Engineer: The target is an XRE family transcriptional regulator from Eubacteriales.

Its sequence is: MSLEKNIARFIKNRGIQLTVISRATGIPYMALYDTFFNEKKERQIRGKELIAVSDFLGINPKEFTDNSDGEGTREK

The starting nanobody, numbered sequentially along the chain, is: DVQLVESGGGLVQPGGSLRLSCAASGRSISTDLVGWFRQAPGKAREFVVAIQGNYPINDAVSLEGRFTISRDNAKNTVYLQINSLRPEDTAVYYCASLIRVNDDSLYRPSGYDYWGQGTLVTVSS

The two are predicted to dock like this:
């Protein structure tokens, strides 16, 4: 799984709005959408964007490169 | 499945400062949005400020920059620094956590999943 797809799954499973991420981080909404949810574009996340998004979500991005689904095996 | 406990409230003079703490137990809140609300006597509970990750989230109405939120994930704790206290800041201050971060939920008390019991801040007149 790509880094972007694993993070997108985390965002989707947590019900986190891209508009909130965009407003907090300053990343344009369409850049987030094209990175995480536009399957036709599959935009690659940029390094500064990854840092900001990971910092916003409270995640360690290294954990999303190792076949993690972004919430682990326990949801509550 | 998380317990939140606020502390740091008390009686303070106008112009003074306080730091409130919201300590979490039961699980890590590092991925939660943590918000602070306050409720003055006879008034509805109102949004003060929230934090997601290291990003503060303010509502559309500024509190004049007197309220600064921060977090320490190693201590599983969120802090609210209140400066230049005024008598109208007198209220019970609550912290709350929210997993599903969206605009419909994060500014409203009804949108939060877990609540602390509150800590009283009294600003003398």
């Amino acid at each position: 799984m790509s880094l972007e797809k694993n993070i997108a799954r985390f965002i989707k499973n947590r019900g986190i709005q891209l508009t909130v991420i965009s407003r907090a981080t300053g990343i344009p909404y369409m850049a987030l959408y094209d990175t995480f949810f536009n399957e036709k574009k599959e935009r690659q996340i940029r390094g500064k964007e990854l840092i900001a998004v990971s910092d916003f979500l409270g995640i360690n991005p290294k954990e999303f490169t190792d076949n993690s689904d972004g919430e682990g095996t326990r949801e509550k | 499945d998380v317990q939140l406990v606020e502390s740091g409230g008390g009686l303070v003079q106008p112009g003074g400062s306080l730091r409130l703490s919201c300590a979490a137990s039961g699980r890590s809140i590092s991925t939660d949005l943590v918000g602070w609300f306050r409720q003055a006597p006879g008034k509805a509970r109102e949004f003060v400020v929230a934090i997601q990750g290291n990003y503060p989230i303010n509502d559309a109405v500024s509190l004049e920059g007197r309220f600064t939120i921060s977090r320490d994930n190693a201590k599983n704790t969120v802090y609210l620094q209140i400066n230049s206290l005024r008598p109208e800041d007198t209220a019970v201050y609550y912290c709350a956590s929210l997993i599903r971060v969206n605009d419909d939920s994060l500014y409203r008390p009804s949108g939060y999943d877990y609540w602390g019991q509150g800590t009283l801040v009294t600003v003398s007149s």

Analyst: Every structure and binding outcome here is a computed prediction, not a laboratory measurement.

Engineer: What does G53T/L106M do to the nanobody?

Analyst: It is predicted to be severely deleterious. G53 in CDR2 makes a backbone-to-backbone hydrogen bond with target F56, while L106 in CDR3 rests against target V20. The candidate cannot be placed reliably, so its new contacts are unknown. A branched threonine may crowd the close approach that glycine allows, though either swap could be responsible.

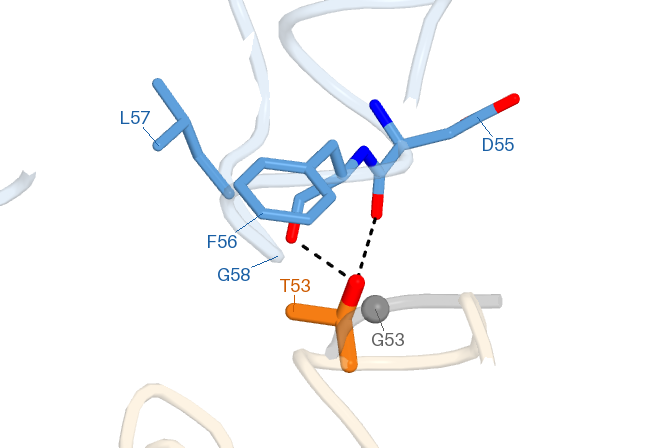
G53T is shown near target D55, F56, L57 and G58, with the old side chain gray, the new one orange and target residues blue. Each close-up shows one of several predicted models, with close polar atoms joined by dashes; the text follows the consensus of the predictions, so the two can differ.

Engineer: How does S30W/T31I fare in CDR1?

Analyst: It is predicted to bind far worse than the starting design. Binder S30 only grazes target L57 and G58, but T31 lies against target F10 and G58 and hydrogen-bonds to R14. Isoleucine has no hydroxyl, and tryptophan adds considerable bulk next door. Either might explain why no dependable complex emerges.

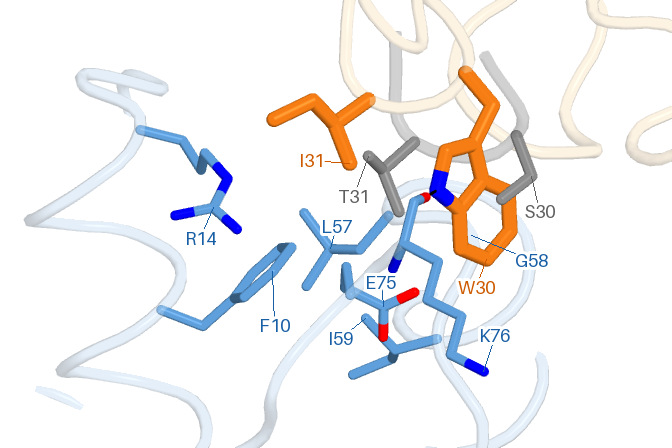
S30W/T31I is shown with target residues including F10, R14, L57 and G58.

Engineer: And Y55F/L106S?

Analyst: The predicted effect is strongly negative. Y55 in CDR2 nestles against target A24, T25, D55 and F56. Phenylalanine keeps the ring without its hydroxyl, while serine at binder position 106 removes the hydrophobic side chain that meets target V20. The candidate's placement is uncertain, and the two losses cannot be separated.

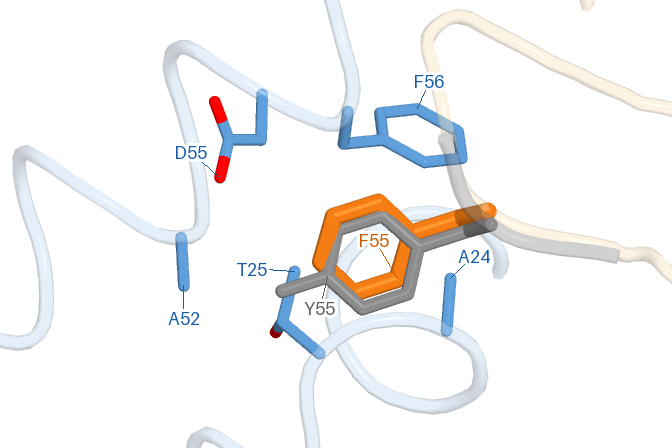
Y55F is shown among target A24, T25, A52, D55 and F56.

Engineer: What about T31W/Y55F?

Analyst: That pair is predicted to be harmful, so the starting design remains the incumbent. Tryptophan may be too large for the spot where binder T31 meets target F10, R14 and G58. However, the binder's Y55 hydroxyl is also gone, and there is no trustworthy bound structure to show which matters.

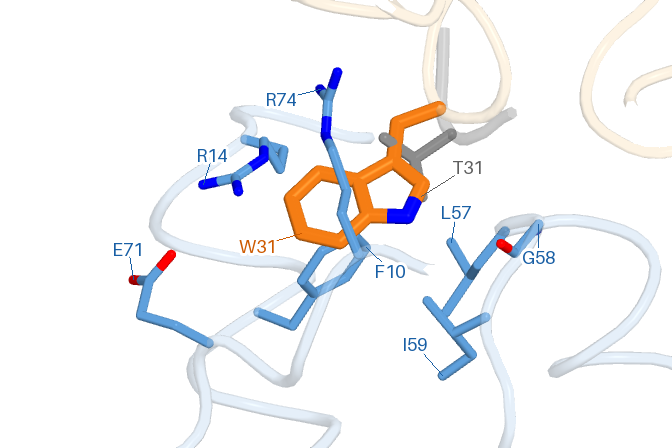
T31W is shown with target residues including F10, R14, L57 and G58.

Engineer: What happens with N54H/L106M?

Analyst: This candidate is predicted to bind better and becomes the incumbent. N54 in CDR2 already touches and hydrogen-bonds to target D55. Histidine preserves both interactions and adds a hydrogen bond from its backbone. Binder M106, hydrophobic like leucine but more flexible, keeps the contact with target V20. Better engagement of the aspartate is a plausible source of the gain, but neither swap is isolated.

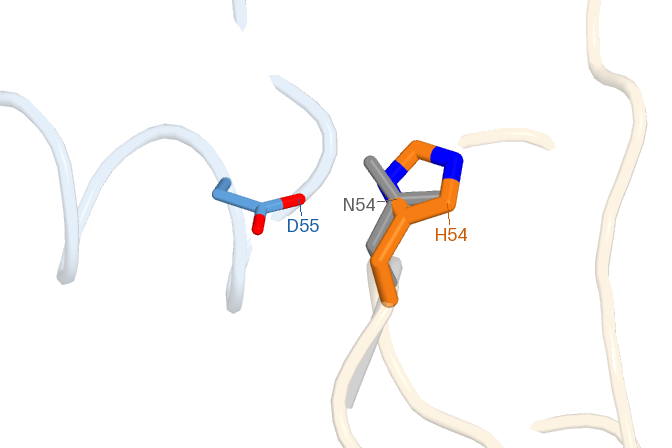
N54H is shown beside target D55.

Engineer: On that background, what does D103N do?

Analyst: It is predicted to be highly damaging. D103 in CDR3 forms a salt bridge with target R23, and its backbone hydrogen-bonds to target Q17. Asparagine is nearly the same size but uncharged, and the candidate finds no convincing position on the target. That suggests the negative charge opposite the arginine matters.

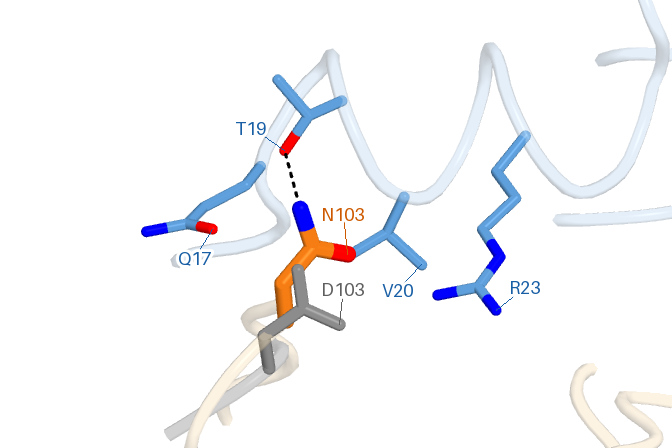
D103N is shown with target Q17, T19, V20 and R23.

Engineer: And D103W at the same position?

Analyst: Predicted binding is far worse, and the bound arrangement is unresolved. Tryptophan can stack against arginine in some settings, but it cannot reproduce the salt bridge to target R23. Both replacements remove the charge, which supports the inference that this position needs an acidic side chain.

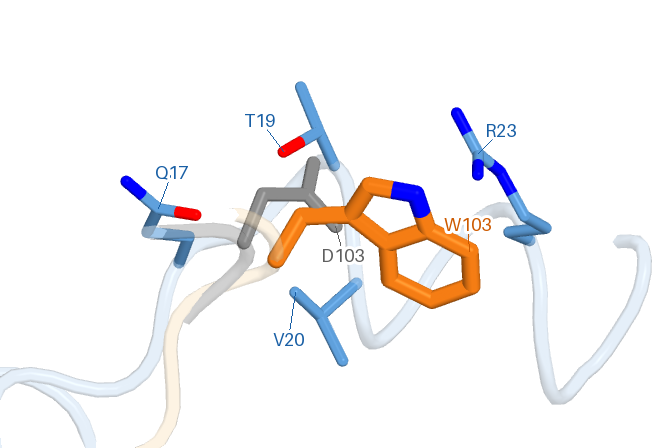
D103W is shown with target Q17, T19, V20 and R23.

Engineer: How does S30N/Y55N compare with the incumbent?

Analyst: It is predicted to be very harmful. Binder S30 has little contact to lose, whereas Y55 spreads its ring across the target patch around A24, T25 and F56. A small polar amide probably cannot cover that surface. With two swaps and no reliable complex, this remains an inference.

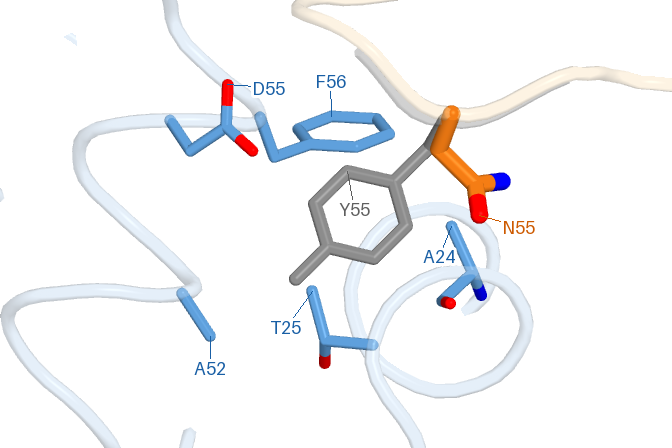
Y55N, overlaid on the earlier design's pose, is shown with target A24, T25, A52, D55 and F56.

Engineer: What does G53R do by itself?

Analyst: Its predicted effect is sharply negative, leaving no credible placement. Binder G53 bonds to target F56 through the backbone, which arginine could do in principle. The likely difficulty is that its long side chain lacks room, or that the loop needs a shape that glycine adopts more easily.

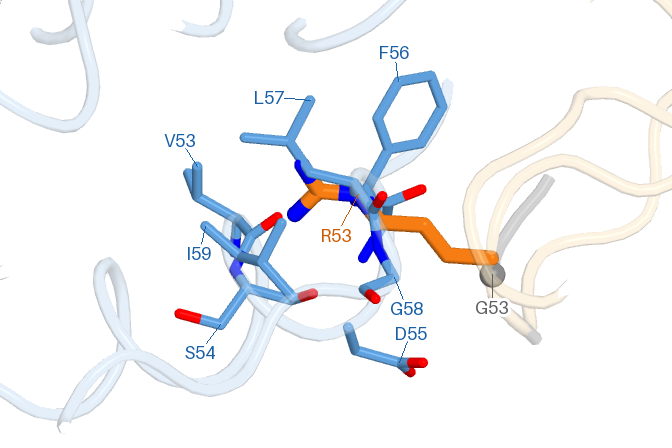
G53R, overlaid on the earlier design's pose, is shown along target V53 through I59.

Engineer: What about S30R/T31S?

Analyst: It is predicted to be beneficial, and both swaps carry forward. Binder R30 only brushes target G58. S31 gives up threonine's packing against target F10 and G58, but hydrogen-bonds to the backbone of target L57 and G58, while its own backbone bonds to target R14. Losing the methyl group may let the hydroxyl settle against the target backbone, although arginine could also contribute.

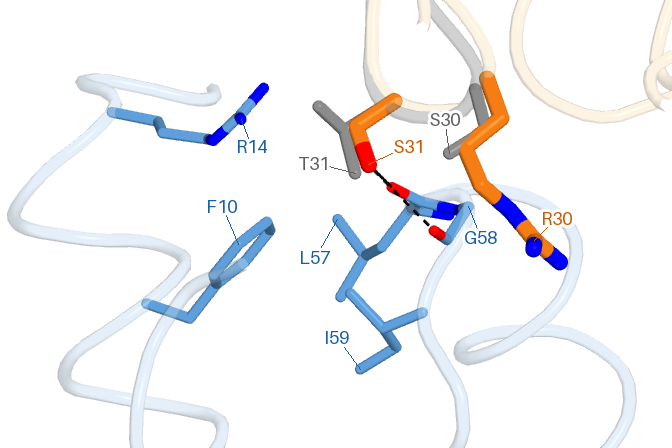
S30R/T31S is shown with target F10, R14, L57, G58 and I59.

Engineer: How does Y55W fare?

Analyst: It is predicted to bind much worse. Binder Y55 now touches target A24, T25, A52, D55 and F56. Tryptophan retains all of them and adds a hydrogen bond to target D55, so the contacts do not explain the loss. The larger ring may simply fit less comfortably.

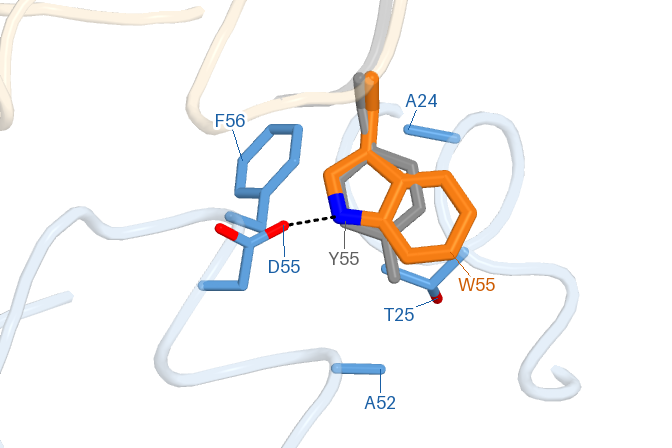
Y55W is shown among target A24, T25, A52, D55 and F56.

Engineer: And S105Y in CDR3?

Analyst: This swap is predicted to be advantageous and joins the incumbent. Neither serine nor tyrosine makes a persistent contact with the target, so the interface offers no direct explanation. An effect on the shape of CDR3 is possible, but speculative.

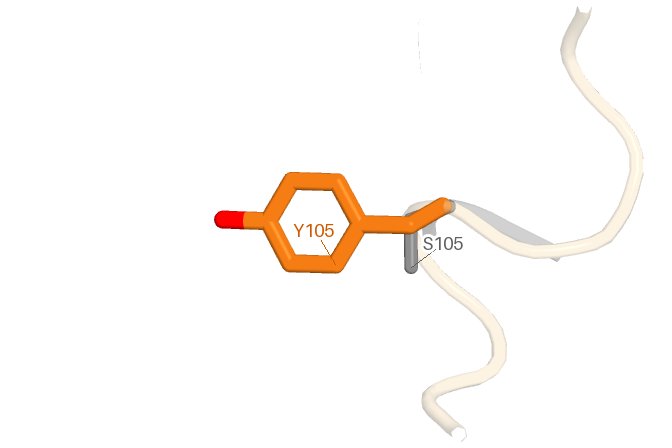
S105Y is shown with no target residue close enough to be drawn.

Engineer: What comes of G53I/Y55F?

Analyst: The pair is predicted to be strongly deleterious, with no dependable bound structure. Isoleucine puts a branched side chain where the binder's backbone meets target F56, and phenylalanine removes the hydroxyl from the ring beside target A24 and T25. Crowding at position 53 would fit the earlier glycine replacements, but Y55F may share the blame.

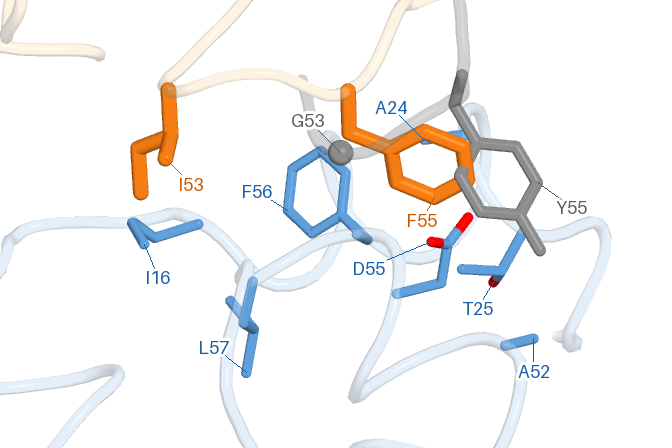
G53I/Y55F is shown with target residues including A24, T25, D55 and F56.

Engineer: What about R100N/M106L?

Analyst: The predicted effect is negative. R100 in CDR3 lies against target G15, whereas the shorter asparagine only skims target R14 and G15. Leucine at binder position 106 still meets target V20, as methionine does. Lost reach or charge at position 100 could explain the result, though the return to leucine may also count.

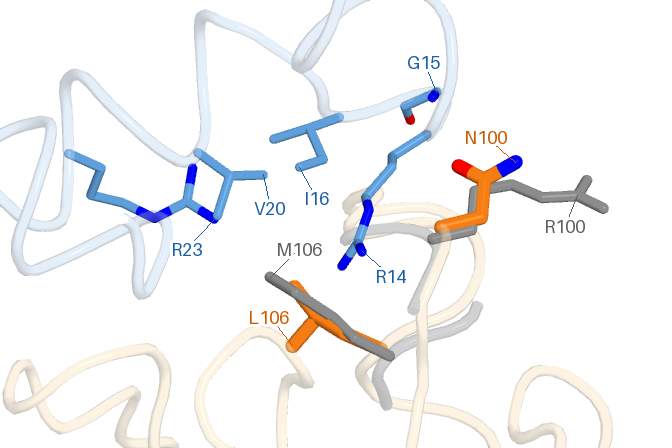
R100N/M106L is shown with target R14, G15, I16, V20 and R23.

Engineer: How does R30S/V101Y do?

Analyst: It is predicted to be severely damaging. In the incumbent, binder R30 hydrogen-bonds to the backbone of target G58. V101 in CDR3 tucks against target I16, V20 and F56 and pairs its backbone with that of target Q17. Tyrosine may overfill this hydrophobic site, and serine may lose the bond to G58, but the candidate's placement is too uncertain to tell.

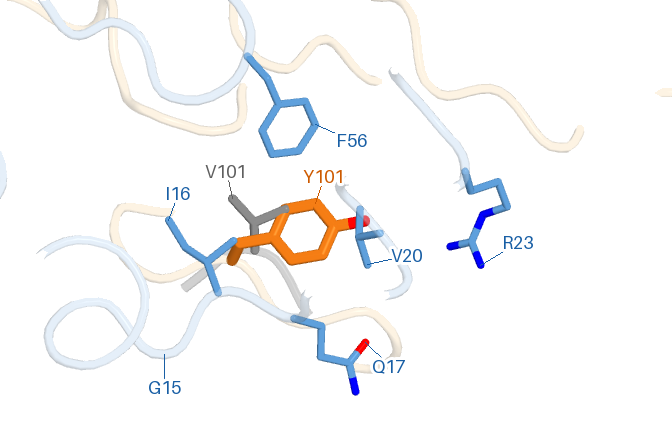
V101Y, overlaid on the earlier design's pose, is shown with target residues including I16, Q17, V20 and F56.

Engineer: And S28Y/H54Y?

Analyst: This candidate is predicted to bind far worse. In CDR1, Y28 turns serine's glancing touch on target E75 into fuller packing. Binder Y54 still rests against target D55 and bonds to it backbone to backbone, but histidine's side-chain hydrogen bond disappears. That loss may outweigh the added packing, or Y28 may itself be unfavorable.

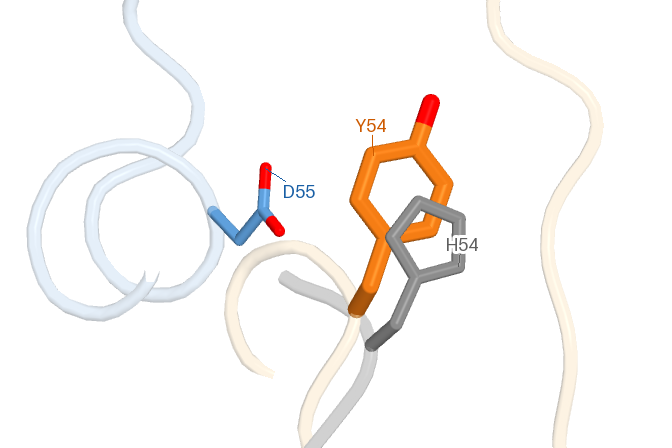
H54Y is shown beside target D55.

Engineer: What does S28P/G53D do?

Analyst: It is predicted to be very harmful, and no reliable complex forms in the model. Binder S28 hardly reaches target E75, though proline could reshape CDR1. Aspartate at binder position 53 may disturb the backbone bond to target F56, and it brings a negative charge near target D55. Neither swap's share is clear.

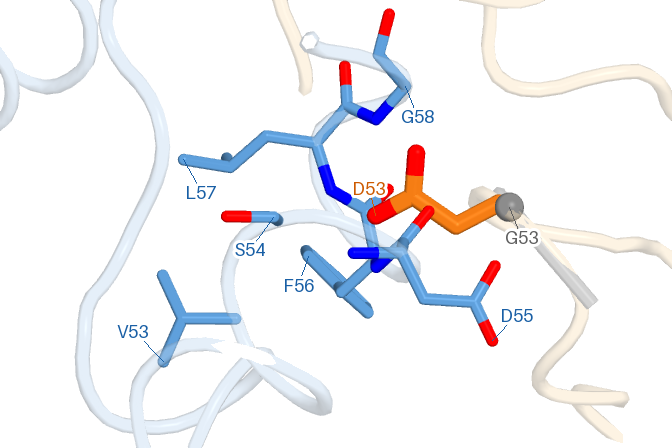
G53D, overlaid on the earlier design's pose, is shown along target V53 through G58.

Engineer: How about R30L/G53K?

Analyst: The predicted effect is strongly negative, again without a credible placement. Leucine's side chain cannot hydrogen-bond to target G58, and lysine adds bulk where binder G53 approaches target F56. Polar, hydrophobic, acidic and basic replacements of that glycine all appear in much poorer candidates. This points to space or backbone shape more than charge, although only G53R stands alone.

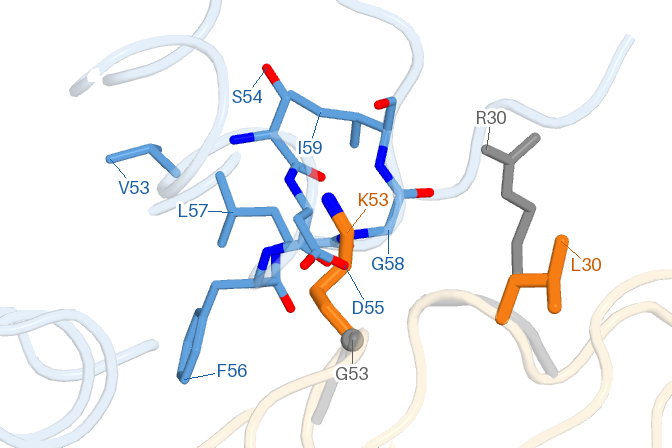
R30L/G53K, overlaid on the earlier design's pose, is shown along target V53 through I59.

Engineer: Which design comes out best overall?

Analyst: The incumbent carrying S30R/T31S/N54H/S105Y/L106M is predicted to bind far better than the starting nanobody, and its interface is modelled with confidence.

Its sequence is: DVQLVESGGGLVQPGGSLRLSCAASGRSIRSDLVGWFRQAPGKAREFVVAIQGHYPINDAVSLEGRFTISRDNAKNTVYLQINSLRPEDTAVYYCASLIRVNDDYMYRPSGYDYWGQGTLVTVSS

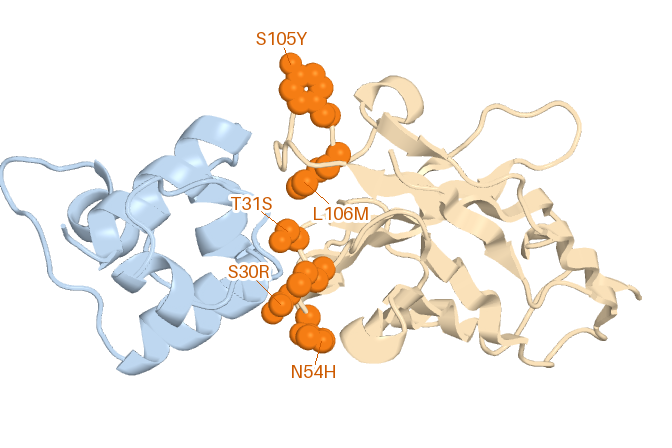
The whole final complex is shown with the target pale blue, the binder pale orange and the side chains that differ from the start as orange spheres.

Engineer: What does this target want from a binder?

Analyst: The predictions favor a CDR2 that fits closely against target D55 and F56. Binder Q52 and G53 bond to the backbone of F56, H54 offers a polar side chain to D55, and Y55 covers the patch around target A24 and T25.

In CDR3, they favor a compact hydrophobic V101 against target I16, V20 and F56, and an acidic D103 opposite target R23, with both binder backbones bonding to target Q17. Binder I99, R100 and M106 add packing against target R14, G15 and V20, respectively. Tyrosine at 105 is predicted to help for reasons the contacts leave open. In CDR1, the favored pair is a long R30 and a small S31, both hydrogen-bonding to the target backbone around G58.

The clearest things to avoid in the binder are a side chain at position 53, loss of the charge at 103 and tryptophan at 55. The predictions also disfavor other replacements of Y55, larger side chains at 31 and 101, tyrosine at 54 and asparagine at 100, though that evidence comes only from paired swaps.